Biochemist: What surface does the binder cover on this target, a bacterial DUF2750 domain-containing protein?

Structural biologist: It spans a stretch of strand and loop, with hydrophobic patches and acidic residues, and a neighboring helix rich in charged side chains. All structures and binding outcomes here are computed, and none has been measured.

Biochemist: Here is the target: MNPKQIEAVLKLSGHDRYRHFLKVVADKESAWGLYEDGWALAADDDGNPVFPLWPAKEYAALCAVGEWAGYEPSDIDVDELLEELLPSLMERGTRIGIFPSPSEKGVSPELDRFEQELRDELSQYE

And the starting design, a 66-residue minibinder: MIEFLSRDGNVYRFRVVLDGTEYDVTVHLRPSDDPDTRIVIVDVTYRNEDGERVAKEFHSEVPVFQ

A model of the two together, with the target as the first chain:
Amino acid sequence: MNPKQIEAVLKLSGHDRYRHFLKVVADKESAWGLYEDGWALAADDDGNPVFPLWPAKEYAALCAVGEWAGYEPSDIDVDELLEELLPSLMERGTRIGIFPSPSEKGVSPELDRFEQELRDELSQYE
Amino acid sequence: MIEFLSRDGNVYRFRVVLDGTEYDVTVHLRPSDDPDTRIVIVDVTYRNEDGERVAKEFHSEVPVFQ
Repeated sequence: MNPKQIEAVLKLSGHDRYRHFLKVVADKESAWGLYEDGWALAADDDGNPVFPLWPAKEYAALCAVGEWAGYEPSDIDVDELLEELLPSLMERGTRIGIFPSPSEKGVSPELDRFEQELRDELSQYE
Repeated sequence: MIEFLSRDGNVYRFRVVLDGTEYDVTVHLRPSDDPDTRIVIVDVTYRNEDGERVAKEFHSEVPVFQ
């Protein structure tokens, strides 16, 4: 991706970044997190852990600052995301945060709704 | 102080108080690709010195004993 593309995507609203995430992840069949001895987590205002996900390595890398300095982008293929990560998050009561940026928090849909929307998007590439 | 709060399947929840700070700890045991091991996921949430909520996660693999 070129810098002007990245800048334009980062200016999208949370809703438009969420839709962009779904399209890219369904197309590439992978999402990205930040990893160092465990996945990077945020906390919401109520103290619930939030698992951040990005549609591309470059966006995850931009957030590897502050408390997440030293974390590295690491990909999660779509089968692992759907079959392993989401069930684990549901069991732990951990939320997801879709496509945060250095200046904005990610969108946090309910996990079952997120799963359904991603599966719907994946069906367009069959 | 360590207080066991609950177990739901392979998810264990504790409250830990150390040096005046209260930590909520979740331990999740998952199968790994190696049937002789388990993946242990430890999530910790707490308030830092600025009063902000912080979450951290650690992974490890441990053997399954007879």

Is the variant with isoleucine 41 to glutamine and aspartate 43 to glutamate an upgrade for binding?

Structural biologist: No, it's predicted to be a large downgrade. In the starting binder, Ile41 rests against target Arg92 and Asp43 forms a salt bridge with it. The variant cannot be placed reliably on the target. Added polarity at 41 or a longer acid at 43 could disturb that arrangement, but the effects can't be separated.

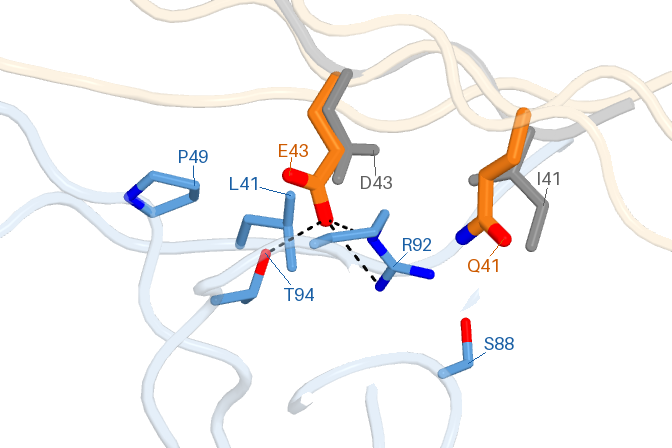
Isoleucine 41 to glutamine and aspartate 43 to glutamate near target Leu41 and Arg92, with old side chains gray, new ones orange and target residues blue. Dashes in these pictures mark polar contacts in a single prediction; only those that persist from model to model count as bonds in the text.

Biochemist: Should aspartate 43 to tyrosine go into affinity maturation?

Structural biologist: No, it's predicted to undermine binding badly, and no dependable binding mode emerges. Tyrosine removes the charge that pairs with target Arg92 and adds bulk, so the site may prefer a short acid.

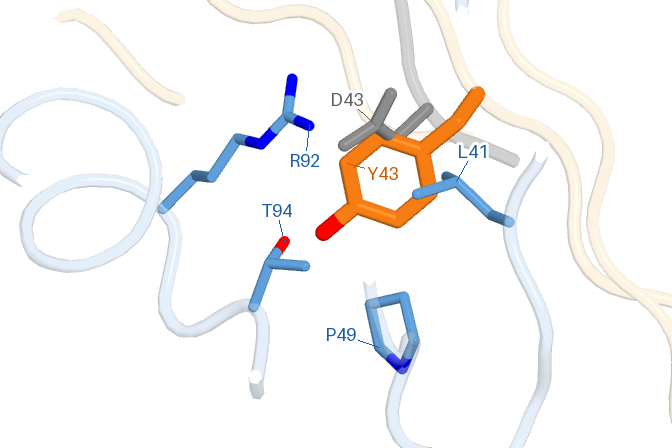
Aspartate 43 to tyrosine, with target Leu41, Pro49, Arg92 and Thr94.

Biochemist: Up, down or flat: how does arginine 13 to glutamate affect binding?

Structural biologist: Down, in the prediction, with the binder's placement uncertain. Binder Arg13 hydrogen-bonds to the backbone of target Arg92. Glutamate cannot donate that bond, and may also be repelled by target Glu91.

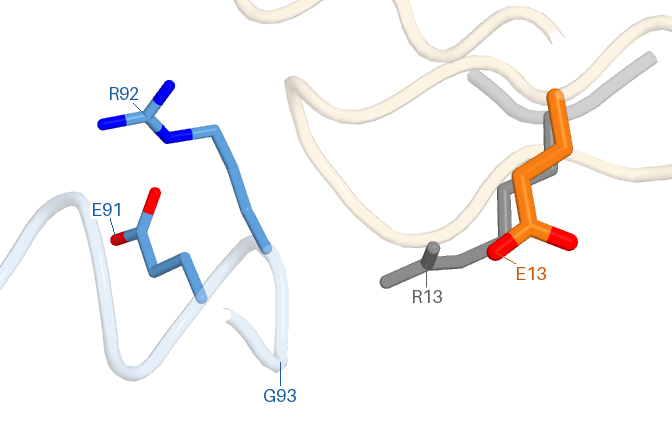
Arginine 13 to glutamate, with target Glu91, Arg92 and Gly93.

Biochemist: True or false: lysine 56 to tryptophan would cost the binder some binding.

Structural biologist: True, the predicted loss is large, and the variant finds no convincing position. Binder Lys56 only grazes target Leu41, so that contact hardly explains it. Losing the charge or adding the ring could matter.

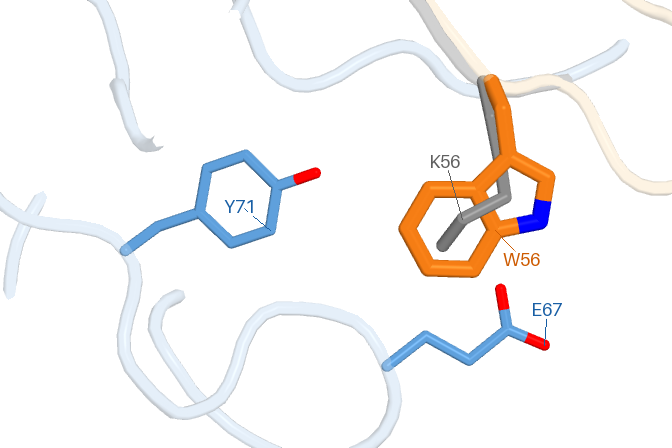
Lysine 56 to tryptophan, laid onto the earlier design's pose, with target Glu67 and Tyr71.

Biochemist: Does phenylalanine 58 to proline reduce affinity?

Structural biologist: Yes, predicted affinity falls sharply, and the complex is unresolved. Binder Phe58 just brushes target Asp37 and Gly38, but its strand neighbors, Glu57 and His59, both hydrogen-bond to the target's backbone. Proline lacks an amide hydrogen and probably distorts this stretch.

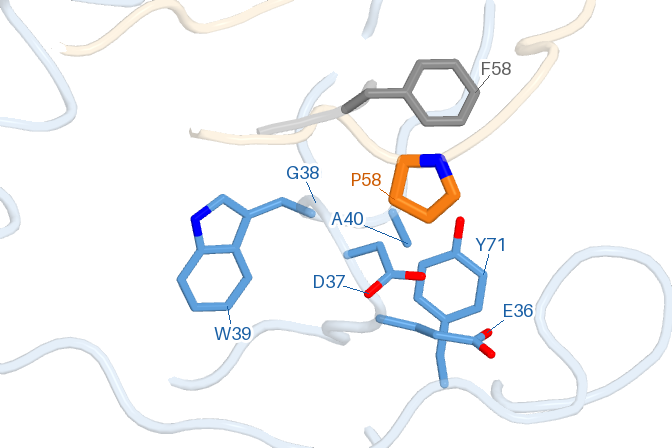
Phenylalanine 58 to proline, laid onto the earlier design's pose, with target Asp37, Gly38 and Trp39.

Biochemist: Is threonine 26 to tyrosine an upgrade?

Structural biologist: No, it's a steep predicted downgrade. Binder Thr26 sits on a strand at the fringe of target Arg92, and with tyrosine there is no trustworthy docking. The ring may crowd the residues around that arginine.

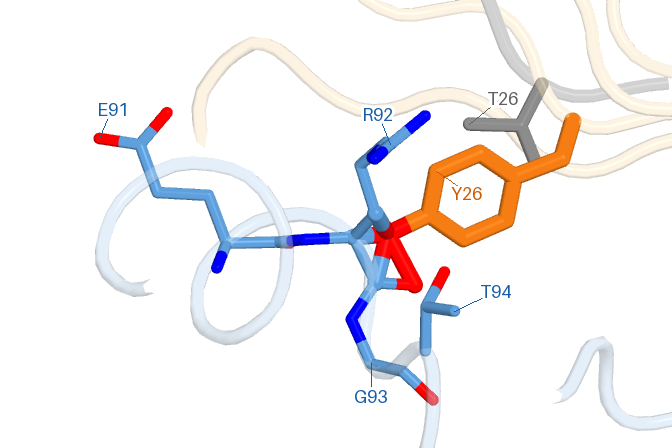
Threonine 26 to tyrosine, with target Glu91, Arg92, Gly93 and Thr94.

Biochemist: Should histidine 28 to glutamine go into maturation?

Structural biologist: Yes, it's predicted to boost binding, and becomes the best design so far. Binder His28 hydrogen-bonds to Ser88 and Glu91 on the target helix. Glutamine keeps those bonds and adds others to target Arg92 and the Ser88 backbone. Binder Arg30 also gains contact with target Ser88 and a salt bridge to Glu91, while binder His59 bonds to target Tyr35. The flexible amide may fit the helix more easily than the ring.

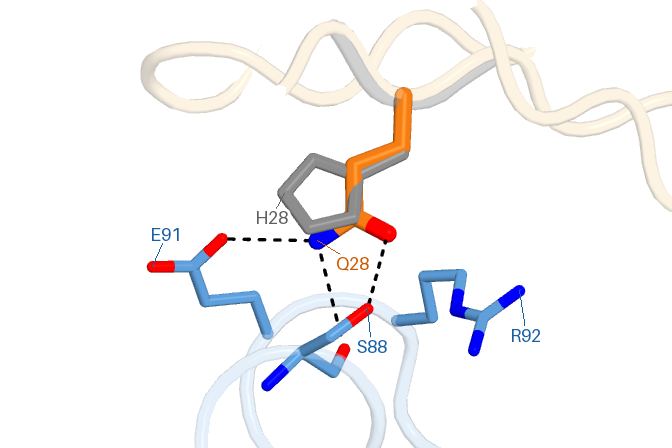
Histidine 28 to glutamine, with target Ser88, Glu91 and Arg92.

Biochemist: With Gln28 carried forward, is lysine 56 to glutamate up, down or flat?

Structural biologist: Far down, by prediction, with no clear way to dock. Binder Lys56 now lightly touches target Glu67 as well as Leu41, so an acid could be repelled. Together with the tryptophan result, that suggests the positive charge matters.

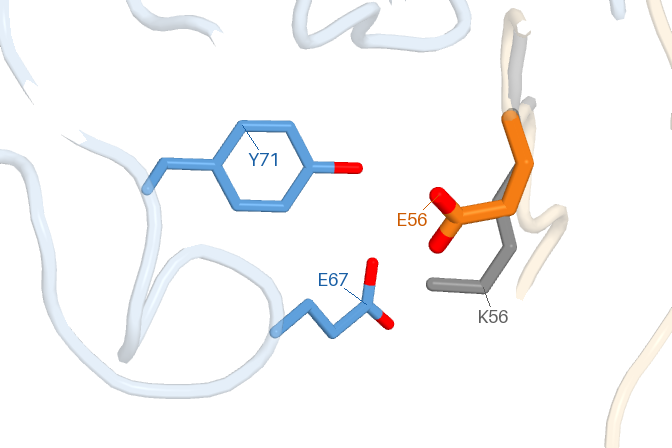
Lysine 56 to glutamate, laid onto the earlier design's pose, with target Glu67 and Tyr71.

Biochemist: True or false: asparagine 10 to aspartate would cost some binding.

Structural biologist: False, predicted binding is retained, though the mutation isn't kept. Asn10, in a binder loop, has only a glancing contact with target Glu91. Aspartate has no lasting contact, so little seems to depend on it.

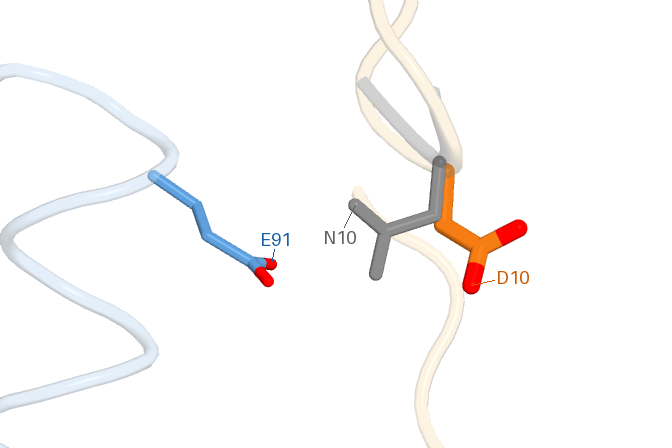
Asparagine 10 to aspartate, with target Glu91.

Biochemist: Does threonine 26 to alanine reduce affinity?

Structural biologist: Yes, it reduces predicted affinity. The faint contact with target Arg92 disappears, binder Gln28 loses its packing and backbone bond with target Ser88, and binder Arg53 leaves target Asp46. Since both larger and smaller residues fare worse, threonine's compact, strand-favoring shape may support its neighbors.

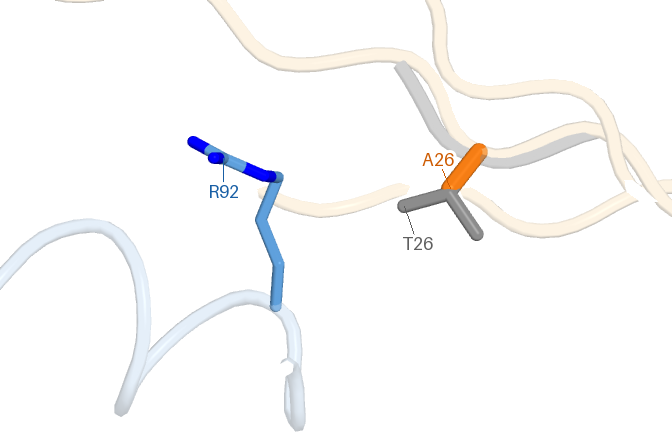
Threonine 26 to alanine, with target Arg92.

Biochemist: Is arginine 53 to proline an upgrade over the best design so far?

Structural biologist: Yes, it's a predicted upgrade, and it is carried forward. Binder Arg53 lies against target Asp46 and Gly47 without forming a salt bridge. Proline keeps the Gly47 contact and trades Asp46 for target Ala43 and Asp45. A compact, rigid ring may suit this turn in the target, and the binder's strand evidently accommodates it here.

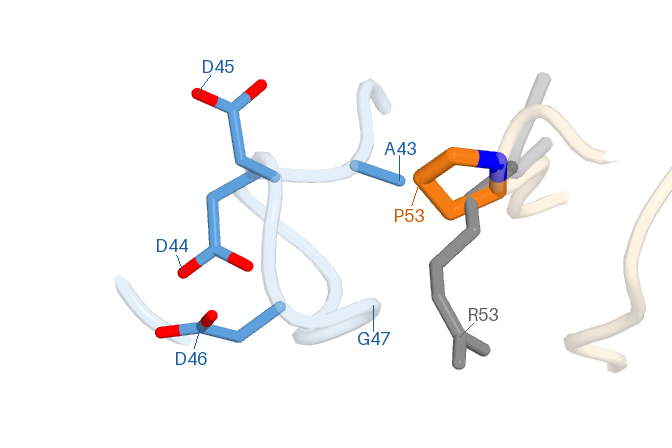
Arginine 53 to proline, with target Ala43, Asp45, Asp46 and Gly47.

Biochemist: Should glutamine 28 to valine go into maturation?

Structural biologist: It's optional, as predicted binding seems unaffected, and glutamine stays. Valine still leans on target Arg92 but gives up all of glutamine's hydrogen bonds, and binder Val11 loses touch with target Glu91. The contacts don't explain this tolerance. Perhaps glutamine's earlier gain owes more to replacing histidine than to its own bonds.

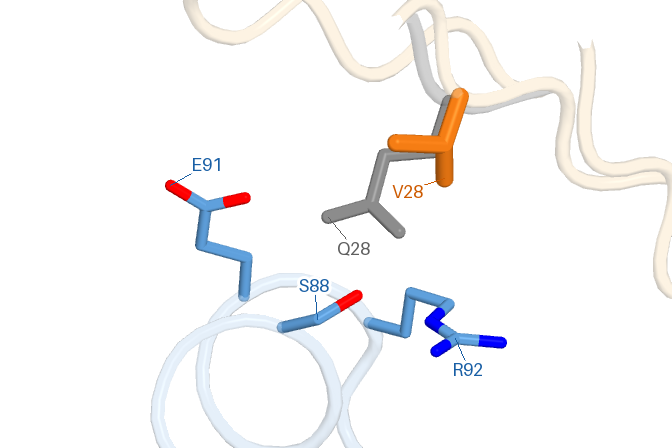
Glutamine 28 to valine, with target Ser88, Glu91 and Arg92.

Biochemist: Up, down or flat for aspartate 24 to asparagine together with histidine 59 to arginine?

Structural biologist: Up, as modelled, making this the best design so far. Binder residue 24 has no persistent target contact in either form. Arg59 keeps histidine's backbone bond to target Asp37 and its contact with Gly38. It loses the hydrogen bond to target Tyr35 but lies against both Tyr35 and Trp39, while binder Asp43 gains contact with target Leu41. Arginine often suits aromatic surfaces, which may offset its closeness to positively charged target Arg92. Still, neither mutation can take the credit alone.

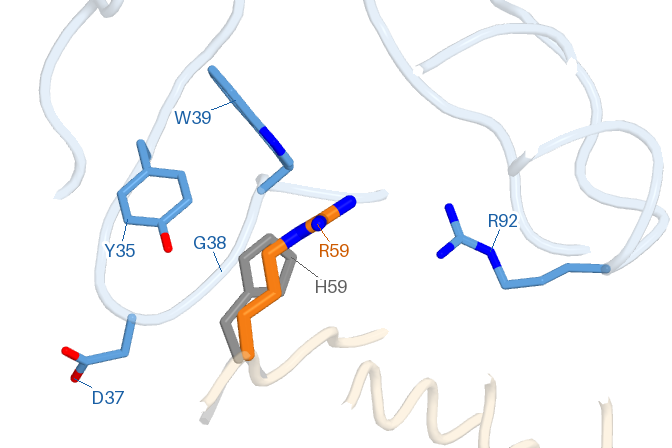
Histidine 59 to arginine, with target Tyr35, Asp37, Gly38, Trp39 and Arg92.

Biochemist: True or false: glutamate 57 to methionine would cost some binding.

Structural biologist: True, binding is predicted to weaken. Binder Glu57 bonds to the backbone of target Trp39, touches Leu41 and forms a salt bridge with Arg92. Methionine contacts Trp39 and Leu41 but makes neither polar link, and binder Arg59 loses target Tyr35 and Gly38. New contacts from binder Ile41 and Asp43 to target Arg92, and from Asp43 to target Thr94, apparently don't compensate. The acid may also help balance the two nearby arginines.

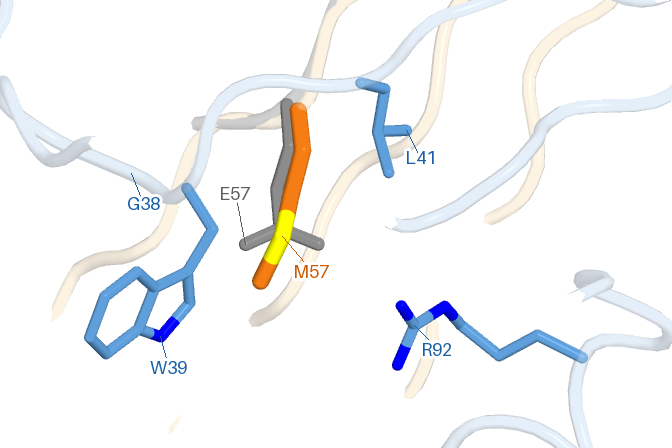
Glutamate 57 to methionine, with target Gly38, Trp39, Leu41 and Arg92.

Biochemist: Does lysine 56 to arginine reduce affinity?

Structural biologist: No, it leaves predicted affinity about as is, and lysine stays. Both residues skim target Leu41 and Tyr71. Only this replacement at 56 keeps the positive charge, and only this one is tolerated, which supports a role for charge.

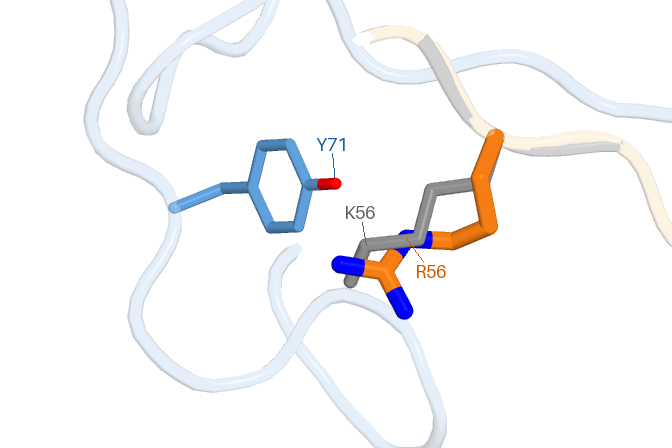
Lysine 56 to arginine, with target Tyr71.

Biochemist: Is threonine 45 to valine an upgrade?

Structural biologist: No, it's a predicted sideways move and isn't adopted. Binder Thr45 sits against target Pro49, and the similarly shaped valine keeps that contact while adding target Gly47. Shape seems to matter more than the hydroxyl.

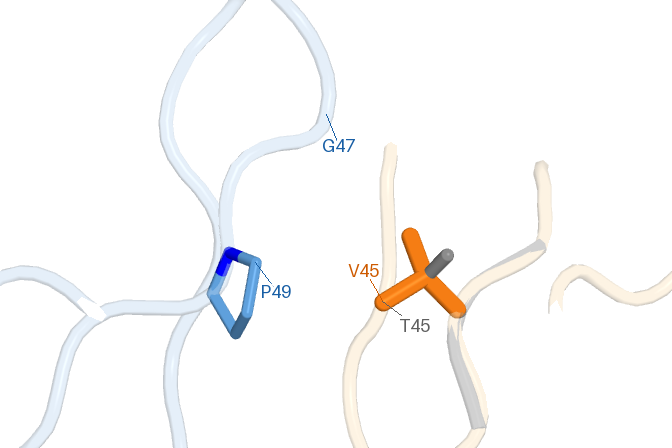
Threonine 45 to valine, with target Gly47 and Pro49.

Biochemist: Should aspartate 50 to glutamine go into maturation?

Structural biologist: It's optional, with predicted binding essentially unchanged, so aspartate stays. Neither side chain engages the target consistently from this binder loop, which probably explains the indifference.

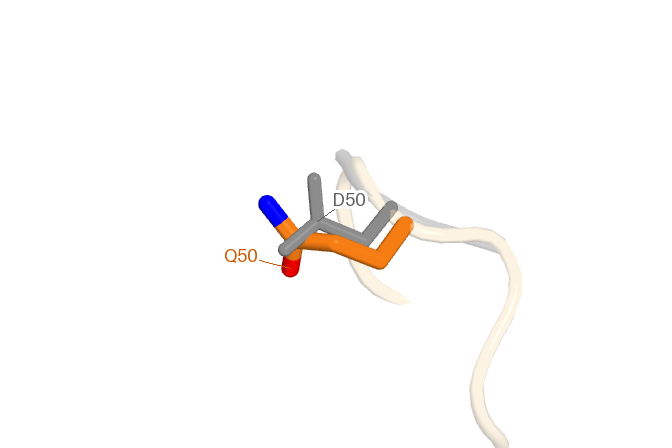
Aspartate 50 to glutamine, with no target residue close enough to be drawn.

Biochemist: Which design is best overall?

Structural biologist: The one combining aspartate 24 to asparagine, histidine 28 to glutamine, arginine 53 to proline and histidine 59 to arginine. Its modelled interface is confident, and its predicted binding is far better than the starting design's.

Its sequence is: MIEFLSRDGNVYRFRVVLDGTEYNVTVQLRPSDDPDTRIVIVDVTYRNEDGEPVAKEFRSEVPVFQ

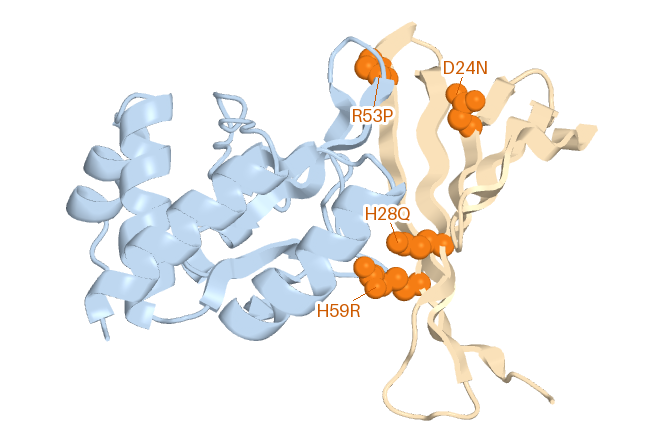
The final complex, with the target pale blue, the binder pale orange and side chains that differ from the start as orange spheres.

Biochemist: What does this target want from a binder?

Structural biologist: The predictions favor surrounding target Arg92, with binder Asp43 and Glu57 supplying salt bridges and Arg13 bonding to its backbone. Along the same target helix, binder Arg30 pairs with Glu84 and Glu91, while position 28 takes glutamine or valine, supported by threonine at 26.

Across the target's strands and loops, they favor compact residues: binder Pro53 against target Ala43 and Asp45, Ala55 against Leu41 and Pro49, and threonine or valine at 45. Binder position 56 seems to need a positive charge. At 59, the design keeps a backbone bond to target Asp37 and lays arginine against Tyr35 and Trp39, though its benefit is seen only alongside Asn24.

They disfavor removing the acids at binder positions 43 and 57, reversing the charge at 13 or 56, bulky aromatics at 26, 43 or 56, alanine at 26, proline at 58, and glutamine at 41 combined with glutamate at 43.